Target, a PIN domain-containing protein from Archaea: MIRCVLDTSVIVKSLFIPSKSLSEEVYKREMETHKKCVFIVKKIEEDDVEIFIPKVCVVETAAVVRRLANKALSVKISNGILDSYEVIDEMLIFDSAWEIAVKTGCSGFDSYFIALAKIKKAALFTDDGGSHHHAKKTGVDSILIRNTEFADIEKFILE

Starting design, an 83-residue minibinder: DEEEDPQFYLELAEEFMKFIKENGLDEDVYEELKDLLEEYDEVVEKAKENNDDAIEDELWDIMQEIVLLIVVERITFRSTIRQ

Structure prediction before any mutation:
């Protein structure tokens, strides 16, 4: 059974269909990414995959959903991930996150996701190219959704 | 391209409705999805007579409601099942 850390981008992109106002090329890419994120959330639930997130993921998700939708949904989804995923206290991640930030220059939030993936020996799922790039430099197994074929995501989760 | 998009959400909805029934879970979510699928069918019938942007927007809104409901419930539901 695999262990995963979900970046906030995966959760958020699973919730919202991309805007029709995007250019045709961007829309097609974003739609495929959205469908991959929906699949990941569904498959993680179905296959009882271990999901770890830092507490900041709850805060980031709440903020993004509040902006893209509404307060009620923001409350519901942030409580949902807090209760359903294994939320790891930043005190347990801090030293590793600090070291990663020094080594790579990634953002403070990204450093906690990457560090958690390293500590738990988990794969990091993200659609942020910067986060993916920094994660790979630290030896974390990172899956960049936009650049990973659907079949490869499916294979990874299933085995 | 866009023909595949509606099918994705319809299948996702039908699959989740079956999952709810098989696990004896929240009937309100089941009924809400059923209502959304019925609404989708009605709008598709309108589209056969009148292919305009307003119809496309309506179909889009239904699909957004479907995926949002399912993903939220999948996430929330995980804690209920896995206790």
């Amino acid at each position: 059974m695999i262990r995963c850390v979900l970046d906030t981008s995966v959760i958020v992109k699973s919730l919202f269909i991309p805007s029709k106002s995007l250019s045709e090329e961007v829309y097609k890419r974003e739609m495929e990414t959205h469908k991959k994120c929906v699949f990941i959330v569904k498959k993680i639930e179905e296959d009882d995959v271990e999901i770890f997130i830092p507490k900041v993921c709850v805060v980031e998700t709440a903020a993004v959903v509040r902006r893209l939708a509404n307060k009620a949904l923001s409350v519901k989804i942030s409580n949902g991930i807090l209760d359903s995923y294994e939320v790891i206290d930043e005190m347990l991640i801090f030293d590793s996150a600090w070291e990663i930030a020094v080594k790579t220059g990634c953002s403070g939030f990204d450093s906690y996701f990457i560090a958690l993936a390293k500590i738990k020996k988990a794969a990091l799922f993200t659609d942020d190219g910067g986060s993916h790039h920094h994660a790979k430099k630290t030896g974390v197994d990172s899956i960049l959704i936009r650049n990973t074929e659907f079949a490869d995501i499916e294979k990874f989760i299933l085995e | 391209d866009e023909e595949e998009d509606p099918q994705f959400y319809l299948e996702l909805a039908e699959e989740f409705m079956k999952f709810i029934k098989e696990n004896g879970l929240d009937e309100d979510v089941y009924e809400e999805l059923k209502d959304l699928l019925e609404e989708y069918d009605e709008v598709v019938e309108k589209a056969k007579e009148n292919n305009d942007d307003a119809i496309e927007d309506e179909l889009w809104d239904i699909m957004q409601e479907i995926v949002l409901l399912i993903v939220v419930e999948r996430i929330t539901f995980r804690s209920t099942i896995r206790q």

The site on the target is mostly helical. It has a nonpolar stretch formed by L15, F16, I17, M31, V38, V41, I77 and I81, along with lysines such as K35, K42 and K76 and an acidic group of E45, E46 and D48.

The binder meets it with two helices. On helix 1, F8, Y9 and L12 cover the region around target H34 and V38. Helix 3 supplies a longer row, including W60, V67, V71 and I75, while its Q64 and R78 hydrogen-bond to the target backbone.

All structures and outcomes here are computed predictions, plausible but untested by experiment. Each mutant is compared with the baseline, the best design so far, beginning with the starting design.

## Mutant 1: positions 8 and 9

F8→E + Y9→E is predicted to be severely damaging. In helix 1, F8 lies against target K35 and V38, and Y9 against target I17 and H34. The glutamates find polar partners: E8 forms a salt bridge with K35, and E9 keeps the tyrosine's hydrogen bond to H34. However, their packing against V38, I17 and H34 disappears. The new charge pair probably cannot repay that loss, although neither mutation can be blamed separately.

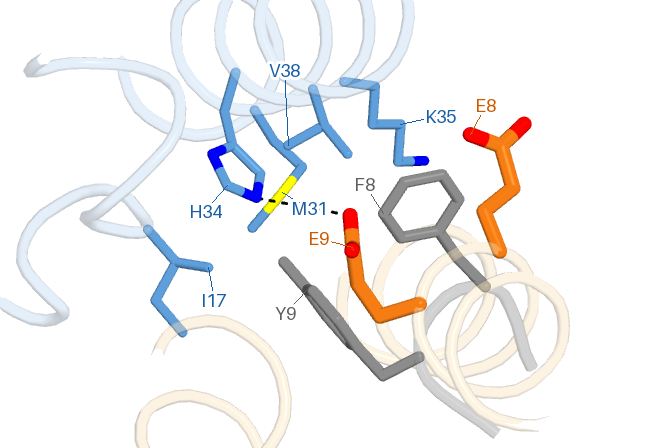
F8→E + Y9→E near target I17, H34, K35 and V38, with old side chains gray, new ones orange and target residues blue. The close-ups each come from a single predicted structure, whose polar contacts are dashed; the discussion ignores those that don't recur across predictions.

## Mutant 2: positions 12, 56 and 81

The prediction for L12→F + E56→P + I81→M is damaging. F12 touches target V38 as the leucine does, but neighboring binder F8 loses its own contact there. The other mutations remove only marginal contacts with target K20 and E45. Crowding by the larger ring is one possible cause. Another is the proline in helix 3, since proline lacks the backbone NH used in helical hydrogen bonds.

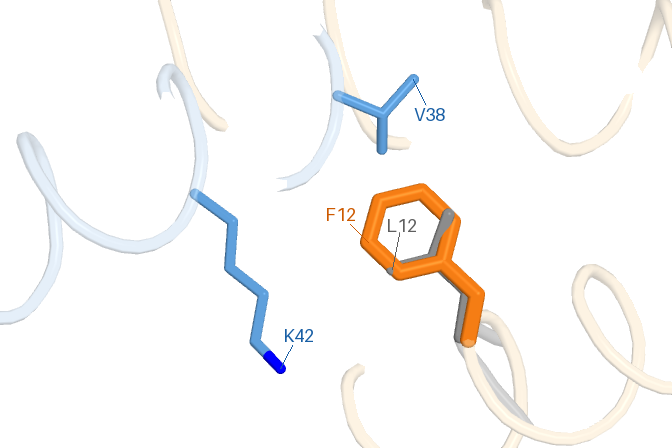
L12→F beside target V38 and K42.

## Mutant 3: positions 12, 56 and 76

L12→W + E56→W + T76→S is predicted to be highly damaging. In the baseline, binder L12 rests on target V38, while E56 and T76 only graze the target. The mutant cannot be placed reliably, so there are no new contacts to interpret. Tryptophan may be too bulky at position 12, but three simultaneous changes leave this uncertain.

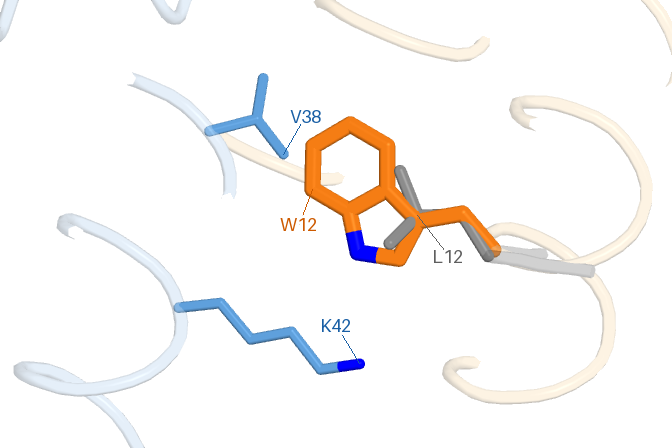
L12→W with target V38 and K42.

## Mutant 4: position 16

On its own, F16→V is predicted to be damaging. F16, in helix 1, has no lasting contact with the target, whereas valine touches target K42. Meanwhile, helix 3 loses salt bridges from binder E73 to target K76 and from binder R74 to target E45. The ring may help hold the binder's helices in position, a job that needs no direct target contact.

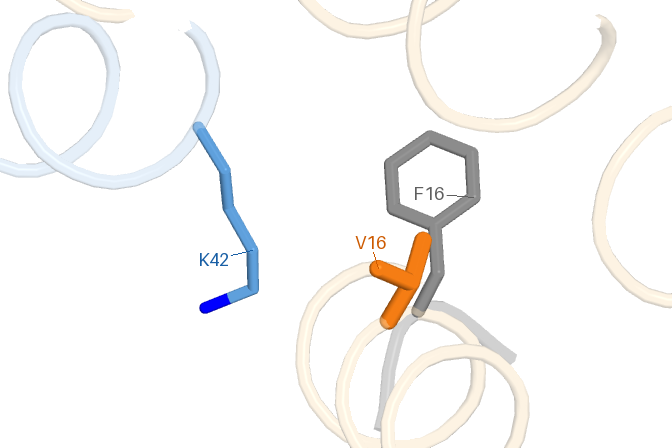
F16→V next to target K42.

## Mutant 5: position 12

L12→F alone is predicted to be severely damaging. Leucine fits against target V38, but with phenylalanine no dependable binding arrangement emerges. Together with the tryptophan mutant, this suggests that an aromatic ring fits poorly here. The contacts do not explain why the same mutation does less harm within mutant 2.

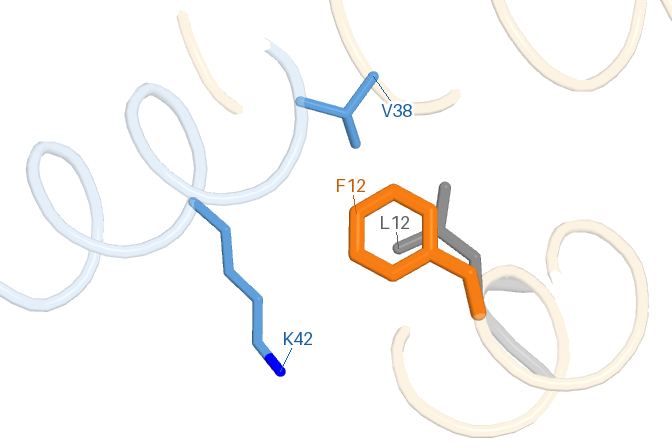
L12→F with target V38 and K42.

## Mutant 6: position 77

F77→L is predicted to be advantageous, and this mutant becomes the baseline. The phenylalanine in helix 3 only brushes target E45, and leucine makes no persistent contact, so the interface offers no clear explanation. Leucine generally favors helices more than phenylalanine does, which may steady this segment.

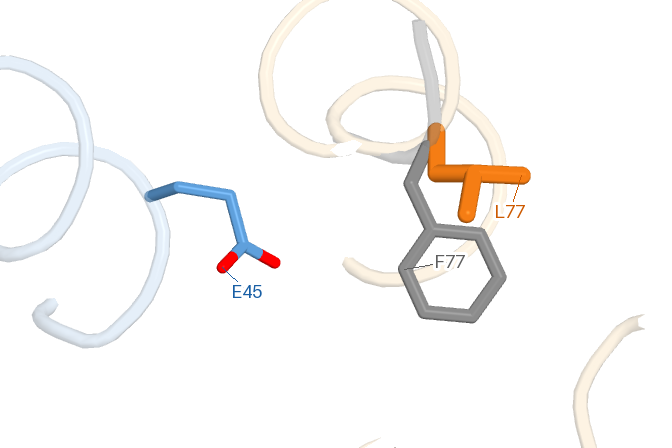
F77→L near target E45.

## Mutant 7: positions 19, 76 and 79

Together, F19→E + T76→E + S79→G are predicted to be advantageous, and all three are carried forward. In helix 3, T76 scarcely reaches the target, while E76 forms a salt bridge with target K76, taking over from binder E73. Glycine at 79 gives up most of the serine's contact with target S84, and binder L77 and R78 now settle against target E45.

In helix 1, E19 replaces a glancing contact with a negative charge close to target E45 and E46, which should be unfavorable. The gain may come from the reseated end of helix 3, but a successful combination does not show that every mutation in it helps.

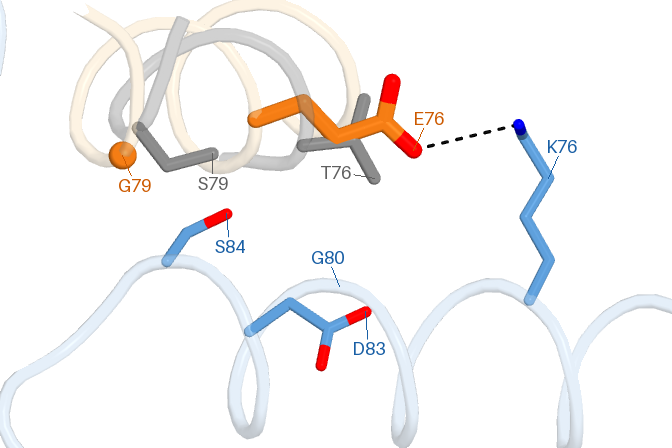
T76→E + S79→G opposite target K76, G80, D83 and S84.

## Mutant 8: positions 72 and 78

V72→I + R78→K is predicted to be advantageous, so both join the baseline. Isoleucine keeps the valine's contact with target I77 and, with one more carbon, also reaches target K76. Lysine preserves the arginine's salt bridge to target D48, its hydrogen bond to the V49 backbone and its packing against I44, E45 and Y85, and it adds target I51. Both helix 3 mutations retain their chemistry while apparently refining the fit, and either could account for the gain.

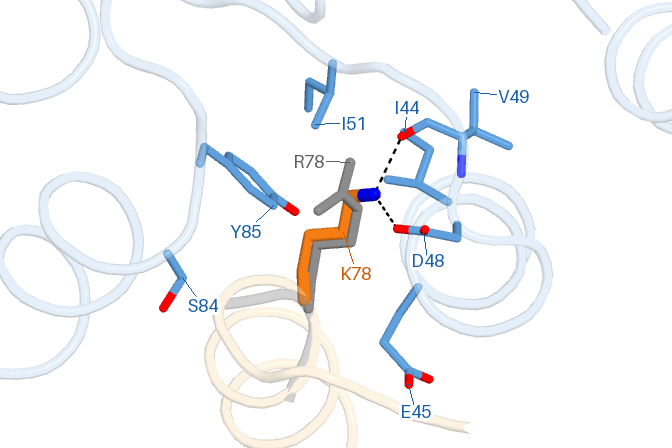
R78→K among target I44, E45, D48, V49, I51 and Y85.

## Mutant 9: positions 12 and 16

The pair L12→I + F16→V is predicted to be strongly damaging. Binder residue 12 leaves target V38 for K42, and residue 16 makes no regular contact before or after. Farther away, binder W60 loses target M31. Isoleucine is the same size as leucine but branches nearer the backbone, as valine does, and two such residues may disturb helix 1. F16→V alone does less harm, which hints that I12 adds to the cost, though the baselines differ.

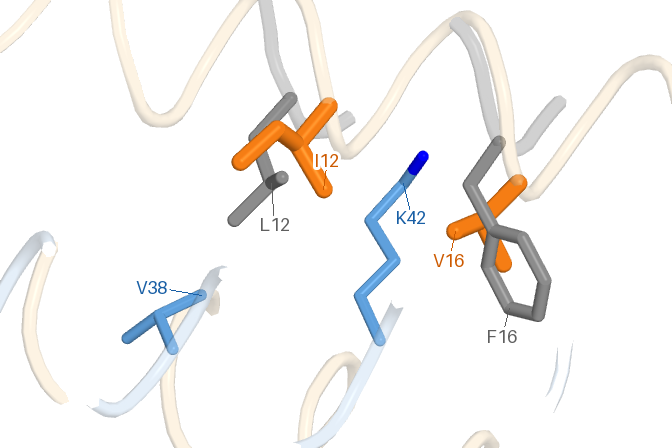
L12→I + F16→V beside target V38 and K42.

## Mutant 10: positions 12, 60 and 74

L12→I + W60→Y + R74→M is predicted to be damaging. I12 keeps only a faint contact with target V38, and Y60 exchanges target M31 for backbone hydrogen bonds. Methionine at 74 lies against target V41, K42 and E45 but cannot reproduce the arginine's salt bridges to E45 and E46. Losing a positive charge beside this acidic patch is a plausible cost, as is the looser fit at position 12.

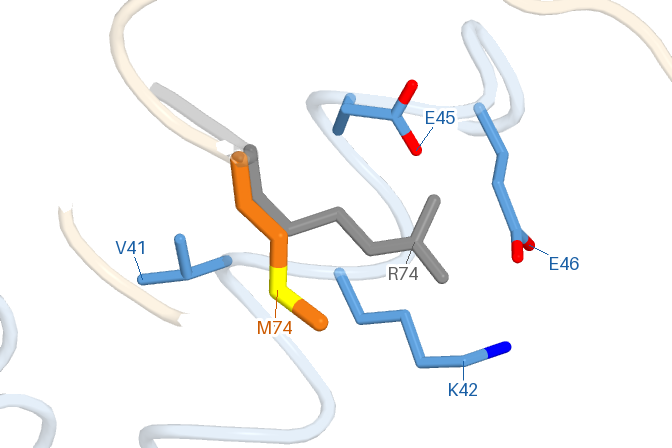
R74→M facing target V41, K42, E45 and E46.

## Mutant 11: position 60

By itself, W60→Y is predicted to be tolerated, with essentially no change, and the baseline keeps W60. Both rings rest on target I17 and K20. Tyrosine loses target M31, but hydrogen-bonds to the loop backbone at target I17 and P18, apparently an even trade. This points to L12→I, R74→M or both as the likely trouble in mutant 10.

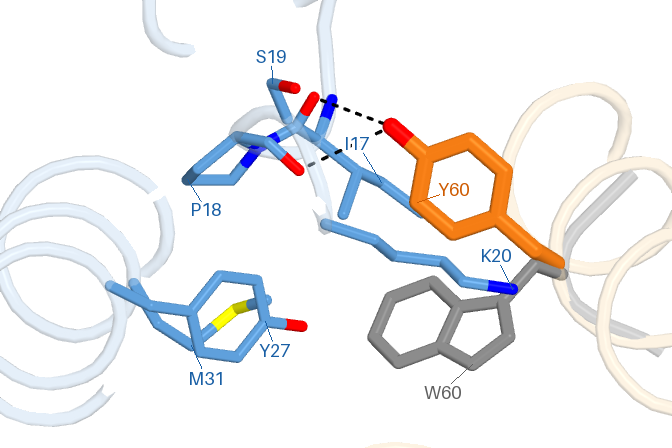
W60→Y near target I17, P18, K20 and M31.

## Mutant 12: positions 9 and 60

Combining Y9→H + W60→Y is predicted to be tolerated but brings no gain, so neither is kept. Like the tyrosine it replaces, H9 touches target I17 and hydrogen-bonds to target H34, while its other packing contact shifts from H34 to M31. Y60 again gives up M31 and bonds to the I17 backbone. Unlike glutamate in mutant 1, histidine offers both a ring and a hydrogen bond, which may be what position 9 needs.

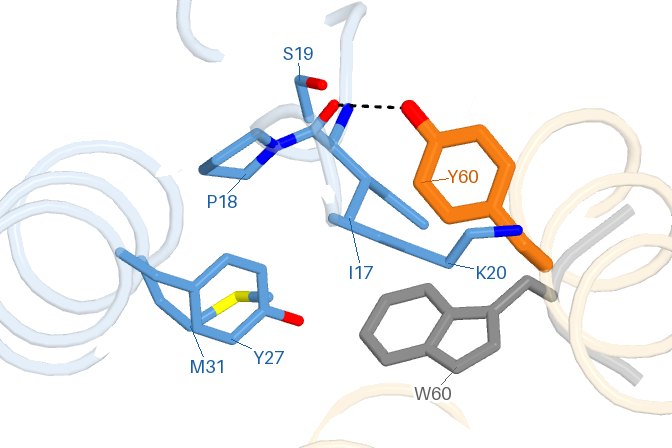
W60→Y alongside target I17, K20, Y27 and M31.

## Mutant 13: positions 9, 11 and 60

Y9→H + E11→D + W60→Y is predicted to be tolerated, roughly matching the baseline without replacing it. H9 and Y60 behave much as in mutant 12, although Y60 no longer packs against target K20. Binder position 11 does not engage the target with either acid, which probably explains why shortening it matters little.

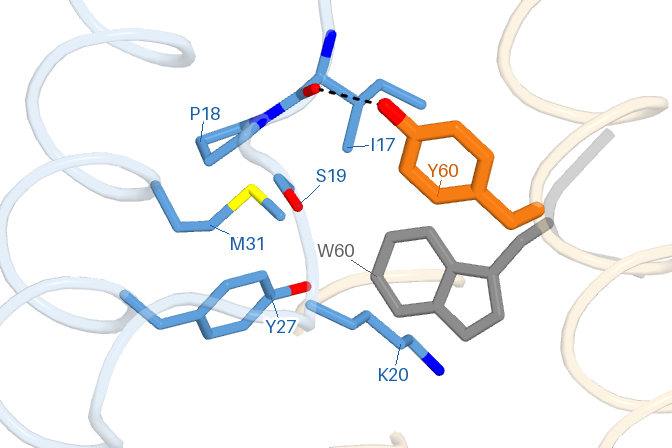
W60→Y with target I17, P18, K20 and M31.

## Mutant 14: position 75

The single mutation I75→Y is predicted to be severely damaging. Isoleucine sits against target I81 and Y85, with a backbone hydrogen bond to target S84. Tyrosine keeps all of this, reaches target V41, I44 and G80, and hydrogen-bonds to Y85. Earlier in helix 3, however, binder V67 loses target I17 and H34, and binder V71 loses target S14. The larger side chain may lever the helix away, enriching one spot at the expense of the wider interface.

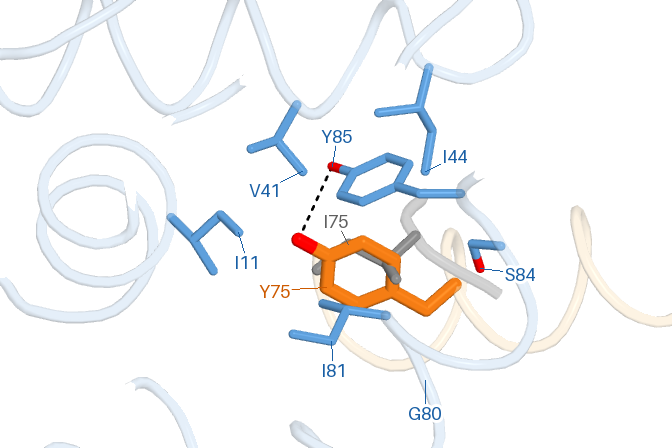
I75→Y among target V41, I44, G80, I81, S84 and Y85.

## Mutant 15: positions 12, 67 and 74

For L12→A + V67→Y + R74→K, the predicted effect is highly damaging. Alanine no longer reaches target V38. Y67 abandons the valine's contacts with target I17 and H34, instead touching L15 and hydrogen-bonding to the S14 backbone. K74 keeps the salt bridge to target E45 but loses the one to E46. Each mutation removes an existing interaction, so any of them could contribute.

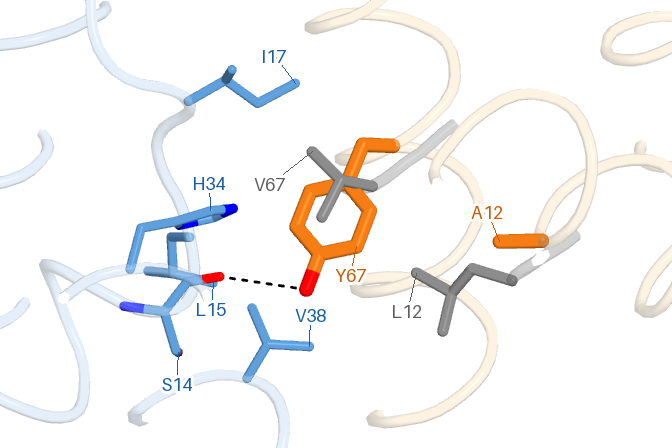
L12→A + V67→Y around target S14, L15, I17, H34 and V38.

## What the target wants from a binder

The best design is mutant 8, which carries F19→E + V72→I + T76→E + F77→L + R78→K + S79→G. It is predicted to be far better than the starting design, with a confidently modelled interface.

Final sequence: DEEEDPQFYLELAEEFMKEIKENGLDEDVYEELKDLLEEYDEVVEKAKENNDDAIEDELWDIMQEIVLLIVIERIELKGTIRQ

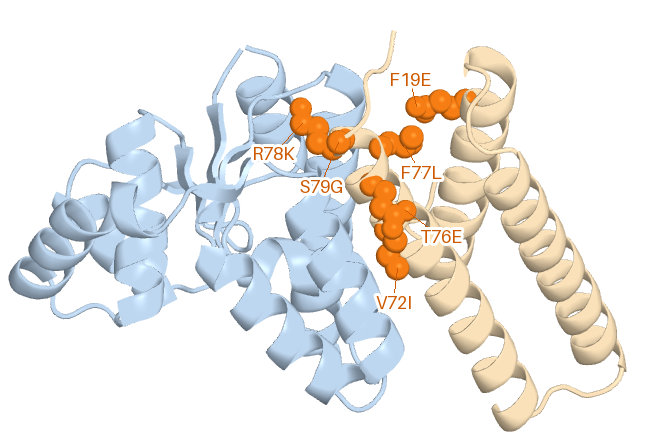
The final complex, with the target pale blue, the binder pale orange and side chains that differ from the start as orange spheres.

The predictions favor a closely fitted nonpolar center on the binder: leucine at 12 against target V38, and compact aliphatic residues at 67, 71 and 75. Rings at 8, 9 and 60 cover the area around target I17, M31, H34 and K35, with histidine acceptable at 9 and tyrosine at 60. Binder Q64 hydrogen-bonds to the target's loop backbone, though its role, like that of V71, is inferred from contacts alone.

Around this center, the favored designs pair opposite charges: binder R74 with target E45 and E46, binder K78 with target D48, and binder E76 with target K76. They also carry I72, L77 and G79, although only the benefit of L77 is seen in isolation.

The predictions argue against a bulky ring at 12 or 75, valine in place of F16, and acids at both 8 and 9. Less certainly, they disfavor isoleucine or alanine at 12, tyrosine at 67 and replacing R74. Above all, they favor side chains that keep both helices seated along the site over those that merely add local contacts.